Side-chain swaps in a minibinder against a DinB superfamily protein

Target, from Mycobacteriales: MAASEGQIAAFLQVATETLDTIEGVLDDCDDTTVNAVPGAPGVNSVFALVTHIGGALGYWGGSLLAGEDIPRDRSAEFHATGTVEQARALVSQLRTDLARWVPVAAIGIRNPDAKGTTRRDSAAATPEWVLTHMLRELTQHTGHLEVCRDLVARRAD

Starting binder, 67 residues: SDDDDDDDDAFDFNYEDYTADELETILDAAIAVGVYELAISLLKKMLDSSDSEEYRKLARKILKKLQ

Structure prediction before any mutation:
């Protein structure tokens, strides 16, 4: 089972637009606000969310889909801190990585037994489902980034 | 020496883990969707580094298509 060129193209278009949105959020941050936790239940800092996006897509796109051995420490992602420059580098790396990983879906799932998720259905996933789930992770957490940036800005006022 | 030129080496999978047919399918898909820079970087590595004539022939074939 393999993804079509159309599915791959659609994923990359929307992912690129979403990564551009993340860079826009980072333009509104500095090295303090990028790590600020807004205090709402379940809301992480911008830096932690970028790190988590990289970890999640590294598992689904890198390890499972493309068969690369991408190390992941999921719990550490939620405690990650750094500079705005480091966050931009993570986004730039993810952009390059997705362009490398996602075309592999044209031949199917390379490593259905990849470890690094708490989801039980990863072993039965289709390439189409994997691409859709990666986009869900990316866009959902980008929405969290936007909310976090806005909440942090309100506290600074 | 095996020093990099300026290639983006964030690409982590070994192209030798794929058959030539699989790699052709991947590279054709990448090119069709506009992922040219990384595809060209990979093709140059296959030409320079591969011990397999099959991979080198594939790389030359695809590079000719891009010209």
């Amino acid at each position: 089972m393999a993804a079509s060129e159309g599915q791959i193209a659609a994923f990359l278009q929307v992912a690129t637009e979403t990564l551009d949105t993340i860079e826009g959020v980072l333009d509104d941050c500095d090295d303090t606000t990028v790590n600020a936790v807004p205090g709402a239940p379940g809301v992480n800092s911008v830096f932690a969310l970028v790190t988590h996006i990289g970890g999640a897509l590294g598992y689904w796109g890198g390890s499972l889909l493309a068969g690369e051995d991408i190390p992941r420490d999921r719990s550490a992602e939620f405690h990650a801190t750094g500079t705005v420059e480091q966050a931009r580098a993570l986004v730039s790396q993810l952009r390059t990585d997705l362009a490398r990983w996602v075309p592999v879906a044209a031949i199917g799932i390379r490593n259905p037994d990849a470890k690094g998720t708490t989801r039980r259905d990863s072993a039965a996933a289709t390439p189409e489902w994997v691409l859709t789930h990666m986009l869900r992770e990316l866009t959902q957490h980008t929405g969290h980034l936007e909310v976090c940036r806005d909440l942090v800005a309100r506290r600074a006022d | 020496s095996d020093d990099d030129d300026d290639d983006d080496d964030a690409f982590d999978f070994n192209y030798e883990d794929y058959t030539a047919d699989e790699l052709e399918t991947i590279l054709d898909a990448a090119i069709a969707v506009g992922v040219y820079e990384l595809a060209i970087s990979l093709l140059k590595k296959m030409l320079d580094s591969s011990d397999s004539e099959e991979y080198r022939k594939l790389a030359r074939k695809i590079l000719k298509k891009l010209q």

The site on the target is mostly helical, with E5, I8, A9 and L12 near the N terminus, T96, A99, R100, P103, V104, A106 and I107 further along, and A66 between them in sequence. Target G67, E68 and R110 lie in loops. Nothing here is measured: every structure and outcome comes from a prediction model. Each step is compared with the parent, the best design so far. The first parent is the starting binder, which the model cannot place reliably on the target.

Step 1 swaps F to G at position 13, in the binder's N-terminal loop, and A to Y at position 29, in its first helix. Neither old residue has dependable contacts. With these swaps in place, the binder is predicted to underperform the parent. The pose stays uncertain, so the contacts offer no explanation.

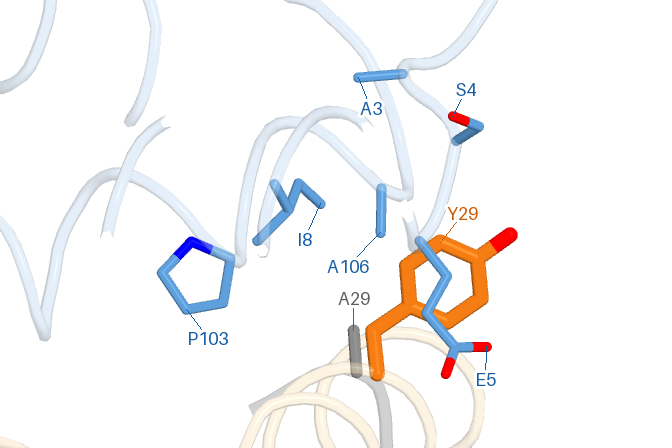
A to Y at position 29 near target E5, I8, P103 and A106, with the old side chain gray, the new one orange and the target's residues blue. Throughout, dashed lines are the polar contacts of just the one model drawn; only those that persist from model to model count as bonds in the text.

Step 2 swaps I to Q at position 26 and D to S at position 28, both in the first helix and without known partners. Predicted affinity goes down. This variant has no reliable placement either. Losing a hydrophobic side chain at 26 may hurt, but that is a guess.

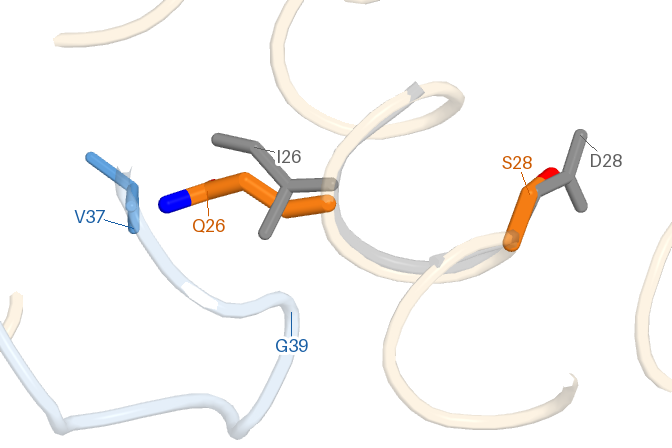
I to Q at position 26 and D to S at position 28 with target V37 and G39, the old binder laid onto the new pose.

Step 3 swaps F to W at position 11 and Y to W at position 18, two loop aromatics with no established contacts. With the larger rings introduced, expected affinity holds about steady. The pose is still unresolved, and the parent stays.

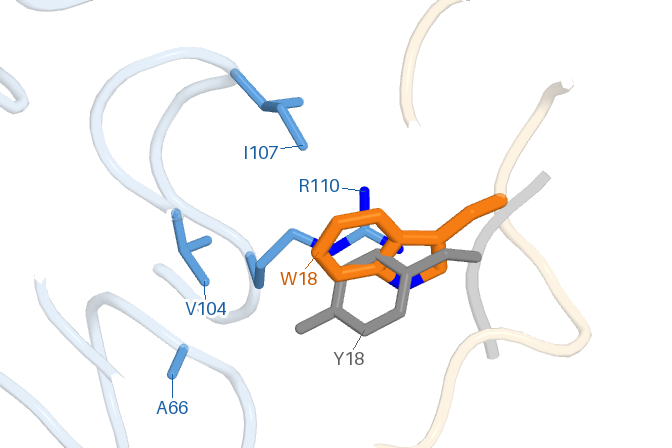
Y to W at position 18 with target A66, V104, I107 and R110.

Step 4 swaps Y to R at loop position 18 and E to T at position 22 in the first helix, again without known partners. The modelled binder appears to bind less well than the parent. The swaps remove an aromatic ring and make the stretch more positive, but without a trustworthy pose neither effect can be blamed.

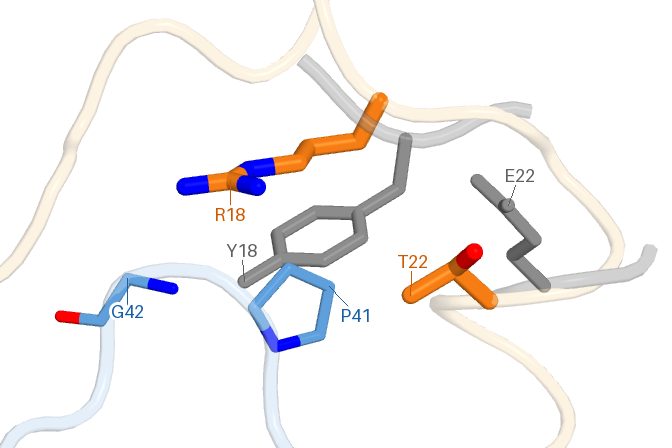
Y to R at position 18 and E to T at position 22 with target P41 and G42, the old binder laid onto the new pose.

Step 5 swaps D to S at position 12 and V to L at position 35, both loop residues with no assignable contacts. Predicted affinity goes up, and the binder now settles on the target. Binder L35 rests against target L12, A99 and P103, while binder S12 grazes target E68 and R100. Leucine probably reaches a hydrophobic patch that valine is too short to cover, though losing the aspartate may also help. Both swaps carry forward.

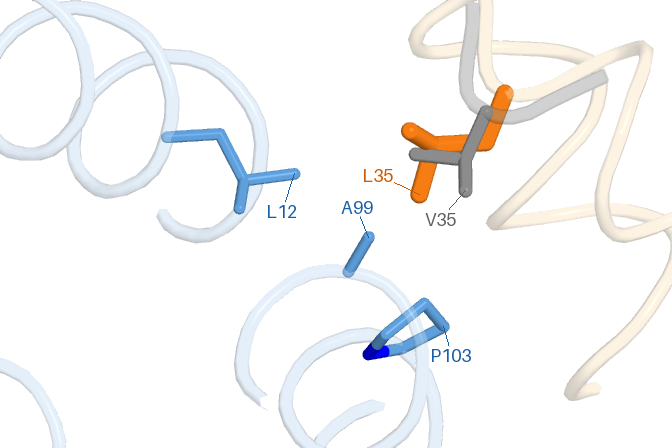
V to L at position 35 with target L12, A99 and P103.

Step 6 swaps A to K at loop position 10 and K to E at position 65 in the third helix. Neither old residue makes lasting contact with the target. With these introduced, computed affinity rises sharply. K10 only brushes target T96, and E65 has no regular partner. Next door, however, binder F11 now lies against target T96 and forms a backbone hydrogen bond to target R100. The gain may come from a better seated loop, though the contacts do not show which swap is responsible. This variant becomes the parent.

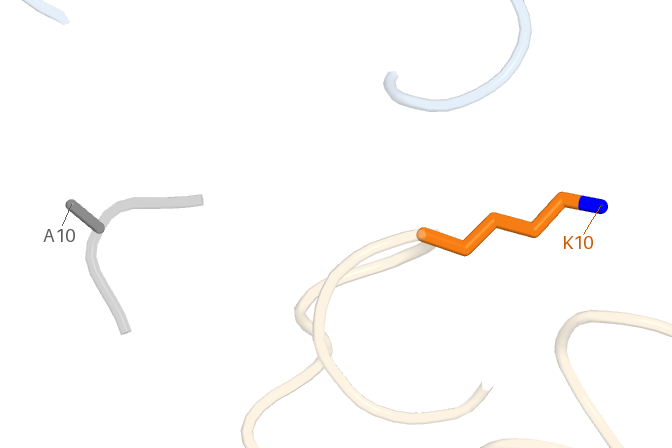
A to K at position 10, the old binder laid onto the new pose, with no target residue close enough to draw.

Step 7 swaps S to H at position 12 and E to K at position 22. S12 lightly touches target R100, while E22 leans on target I107 and forms a salt bridge with target R110. The binder is predicted to fall far short of the parent, and its pose becomes unreliable. A lysine facing an arginine would turn attraction into repulsion, which is a likely cause, although the histidine may contribute.

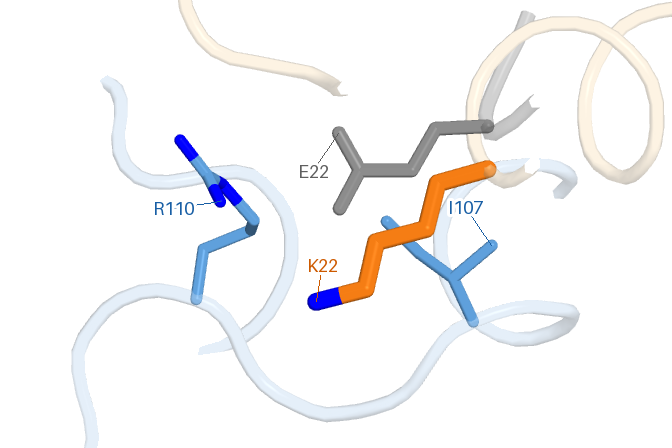
E to K at position 22 with target I107 and R110.

Step 8 swaps S to P at position 12, at the edge of target R100, and D to E at loop position 17, which has a backbone hydrogen bond to target R110. Predicted affinity drops steeply. E17 keeps that bond and P12 presses against R100, but binder F11 loses both its T96 contact and its bond to R100, and binder L35 leaves target L12. Proline restricts the backbone and may pull the neighboring F11 out of position.

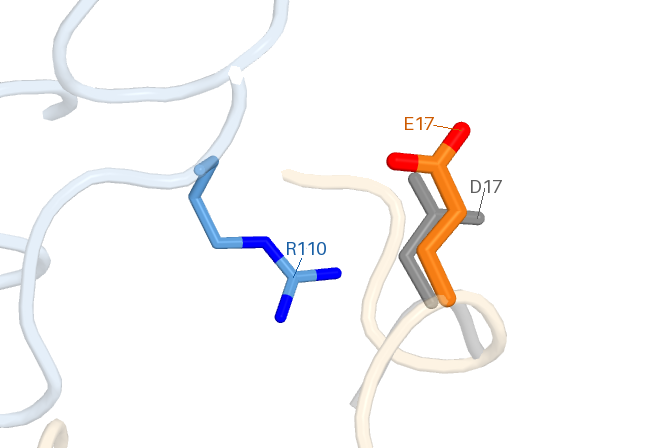
D to E at position 17 with target R110.

Step 9 swaps D to Y at position 28 and A to V at position 30, in the first helix. D28 skims target E5, and A30 sits against target P103. With these introduced, expected affinity falls a long way. The new residues keep the same partners, yet binder I26 loses target P103, and binder F11 loses target T96 and its bond to R100. The extra bulk, perhaps the branched valine against P103, may shift the whole binder.

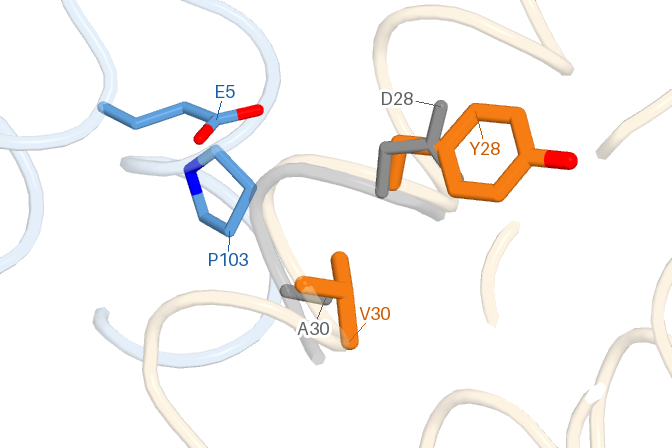
A to V at position 30 and D to Y at position 28 with target E5 and P103.

Step 10 swaps K to F at position 10 and V to L at position 33, late in the first helix. K10 has glancing contact with target T96, and V33 nestles against target I8 and A9. The modelled binder appears much weaker than the parent and has no dependable pose. Leucine may fit poorly in valine's space, or the loop may be disturbed by the new ring; the two cannot be separated.

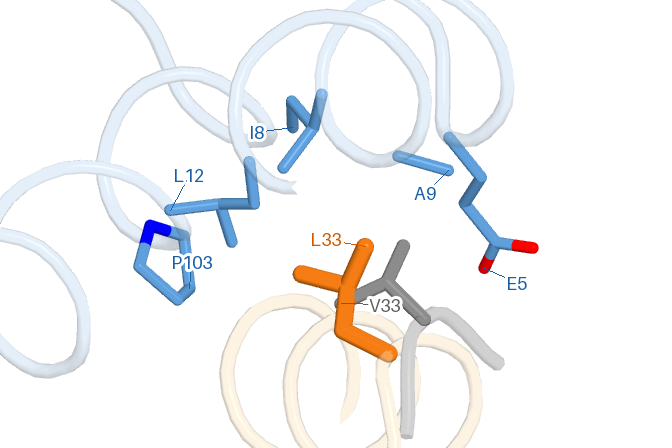
V to L at position 33 with target E5, I8, A9, L12 and P103.

Step 11 swaps E to P at position 22 and A to I at position 29. E22 holds target I107 and R110, while A29 only just reaches target E5, I8 and A106. Predicted affinity goes far down, and the placement becomes uncertain. Proline cannot form the salt bridge and may distort the helix, so this says little about isoleucine at 29.

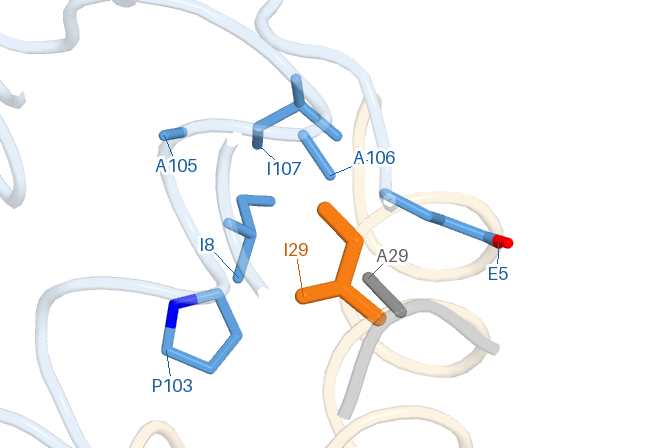
A to I at position 29 with target E5, I8, P103 and A106, the variant laid onto the parent's pose.

Step 12 swaps E to H at position 22, the partner of target I107 and R110, and V to I at position 33, beside target I8 and A9. With these introduced, computed affinity falls heavily, and the model cannot place the binder with confidence. Every replacement of E22 so far removes the negative charge and accompanies a predicted loss, which suggests that the salt bridge matters. Each comes with a second swap, however, and here the larger residue at 33 may share the blame.

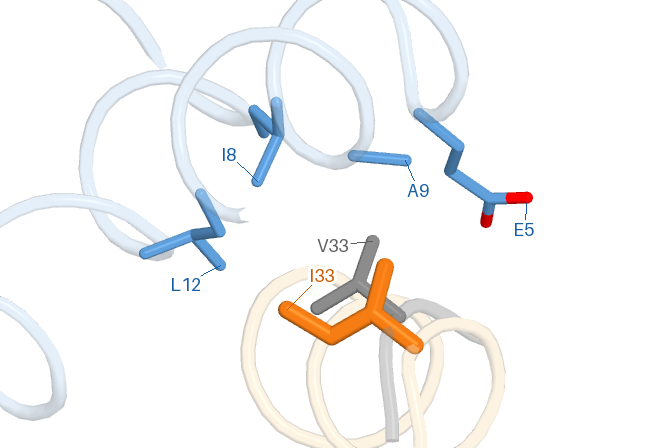
V to I at position 33 with target E5, I8, A9 and L12, the variant laid onto the parent's pose.

Step 13 swaps F to L at position 13 and D to Y at position 17. F13 covers target R100 and V104, and D17 has its backbone bond to target R110. The binder is predicted to underperform the parent. Both new residues keep those contacts. Binder K10 gains a backbone bond to target R100, binder Y18 bonds to the backbone of target A66, and binder L38 meets target A99, but binder F11 loses its bond to R100. The added contacts apparently do not make up for a rearranged loop or the missing ring at 13.

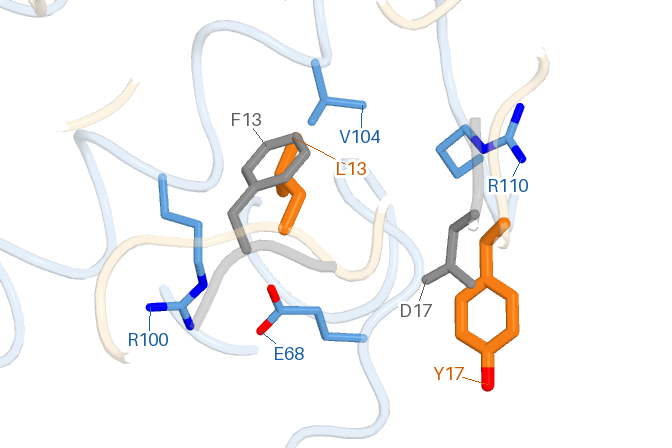
F to L at position 13 and D to Y at position 17 with target E68, R100, V104 and R110.

Step 14 swaps D to R at position 17 and A to V at position 29. D17 bonds through its backbone to target R110, and A29 is in faint contact with target E5, I8 and A106. Predicted affinity goes up. R17 keeps the backbone bond, lies along target G67 and hydrogen bonds to the backbone of target A66 and G67, which may offset bringing a positive charge near R110. V29 fits against target E5, I8, P103 and A106, apparently filling space that alanine leaves open. Either swap could account for the gain, and both carry forward.

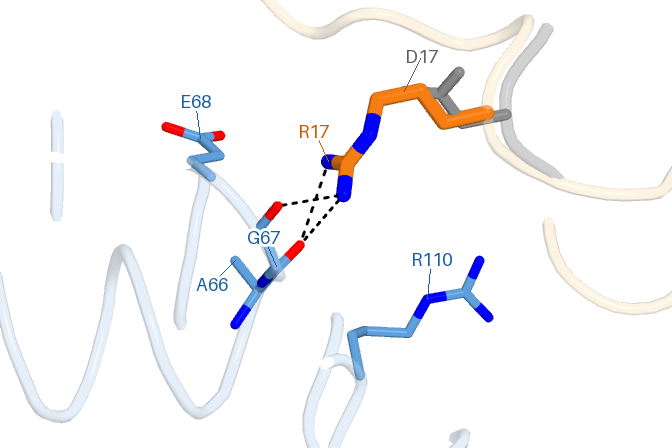
D to R at position 17 with target A66, G67, E68 and R110.

Step 15 swaps D to E at loop position 8, which has no lasting partner, and S to G at position 12, which grazes target R100. With these introduced, expected affinity is essentially unchanged. E8 and G12 behave like the residues they replace, and binder K10 settles closer against target T96. The serine hydroxyl seems dispensable. The parent stays.

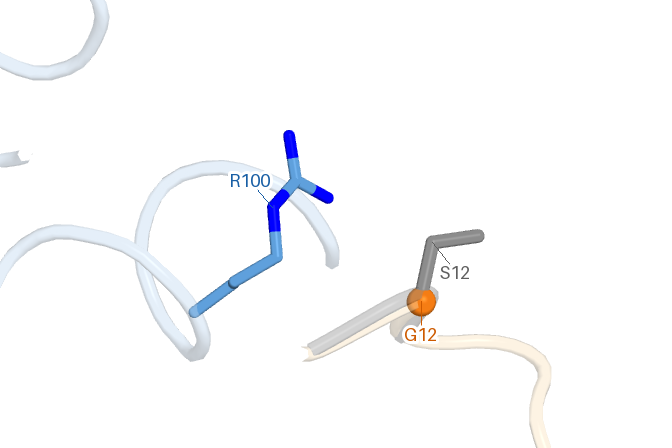
S to G at position 12 with target R100.

Step 16 swaps R to S at position 17 and L to V at position 38, in the second helix. R17 bonds to target A66, G67 and R110, while L38 skirts target A99, R100 and P103. The modelled binder appears weaker than the parent. S17 keeps only the backbone bond to R110, and V38 rests on A99. Binder F11 loses target A99 and its bond to R100, and binder V29 loses target E5. Serine is probably too short to reach the A66 and G67 backbone, though the swap at 38 may also cost something.

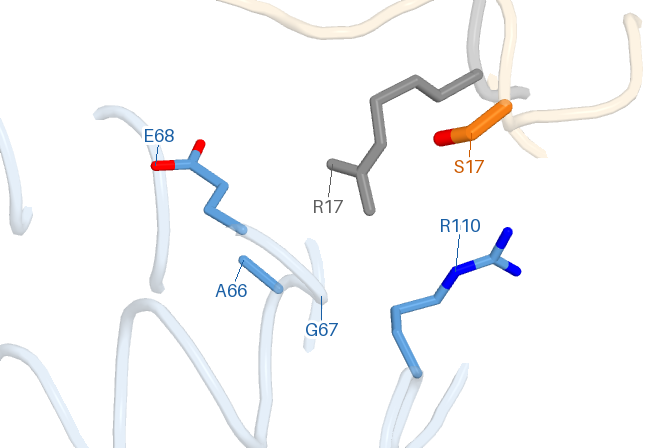
R to S at position 17 with target A66, G67, E68 and R110.

Step 17 swaps I to F at position 26 and V to M at position 33. I26 lies against target V104 and I107, and V33 against target I8, A9 and L12. Predicted affinity goes down. F26 trades I107 for target P103, and M33 extends to target E5. Meanwhile binder F11 loses target A99 and its bond to R100, and binder R17 loses its bond to target A66. Larger side chains on this helix face may push the loop out of register.

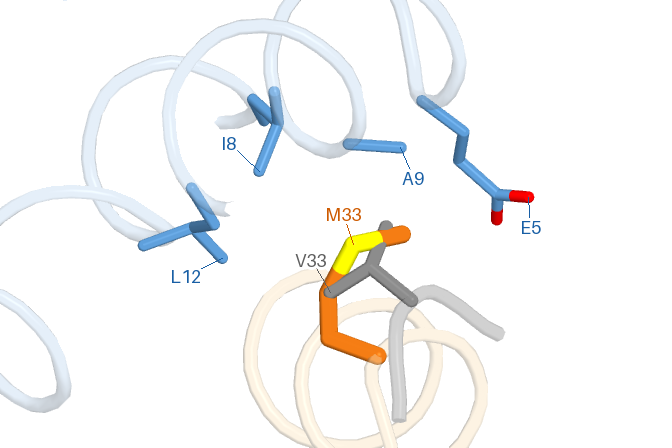
V to M at position 33 with target E5, I8, A9 and L12.

Step 18 swaps F to Y at position 11 and L to V at position 35. F11 contacts target T96 and A99 and bonds through its backbone to target R100, while L35 covers target L12, A99 and P103. With these introduced, computed affinity falls. Y11 keeps all of F11's contacts, but V35 only brushes L12 and A99. Binder V29 also loses target P103, and binder V33 loses target L12. As in step 5, the likeliest reading is that this patch needs leucine's reach.

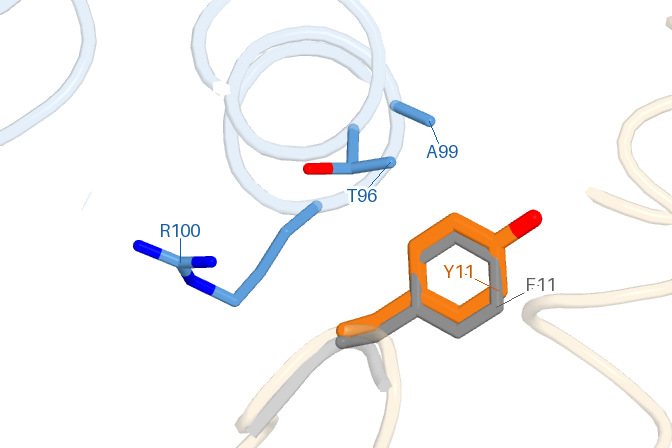
F to Y at position 11 with target T96, A99 and R100.

The best design is the variant from step 14: SDDDDDDDDKFSFNYERYTADELETILDVAIAVGLYELAISLLKKMLDSSDSEEYRKLARKILKELQ

It carries K10, S12, R17, V29, L35 and E65. It is predicted to bind far better than the starting binder, and the model is confident in its interface.

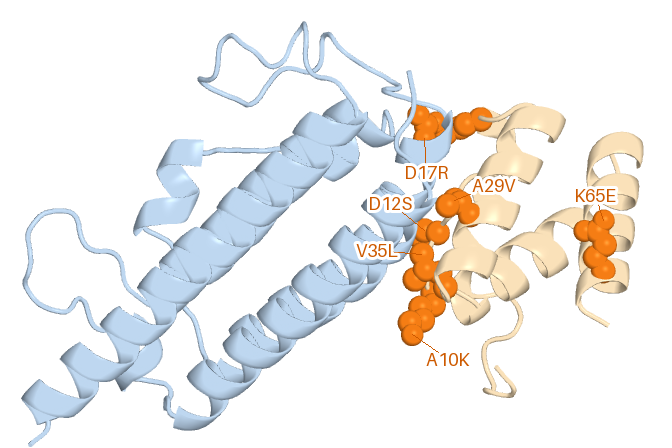
The whole final complex, with the target pale blue, the binder pale orange and the side chains that differ from the start as orange spheres.

The predictions favor a closely fitted, largely hydrophobic helix face, though paired swaps leave each single preference an inference. Binder T25 and I26 together cover target V104, A106 and I107. Valines at 29 and 33 and a small A32 meet the target's N-terminal helix, with V29 also reaching P103 and A106. Leucine at 35 spans target L12, A99 and P103.

In the binder's loop, the predictions favor aromatic residues: F11 against target T96 and A99, F13 against target R100, and Y18 against target V104, I107 and R110. The polar anchors are the backbone bond from binder F11 to target R100, an acidic residue at 22 paired with target R110, and an arginine at 17 that reaches the backbone of target A66 and G67. Position 12 seems best kept small and neutral.

The changes to avoid are those that accompany predicted losses: removing the charge at 22, placing proline or histidine at 12, shortening 17 or 35, and adding bulk at 26, 28, 30 or 33. New local contacts do not appear to pay when they come at the cost of the loop's hold on target R100.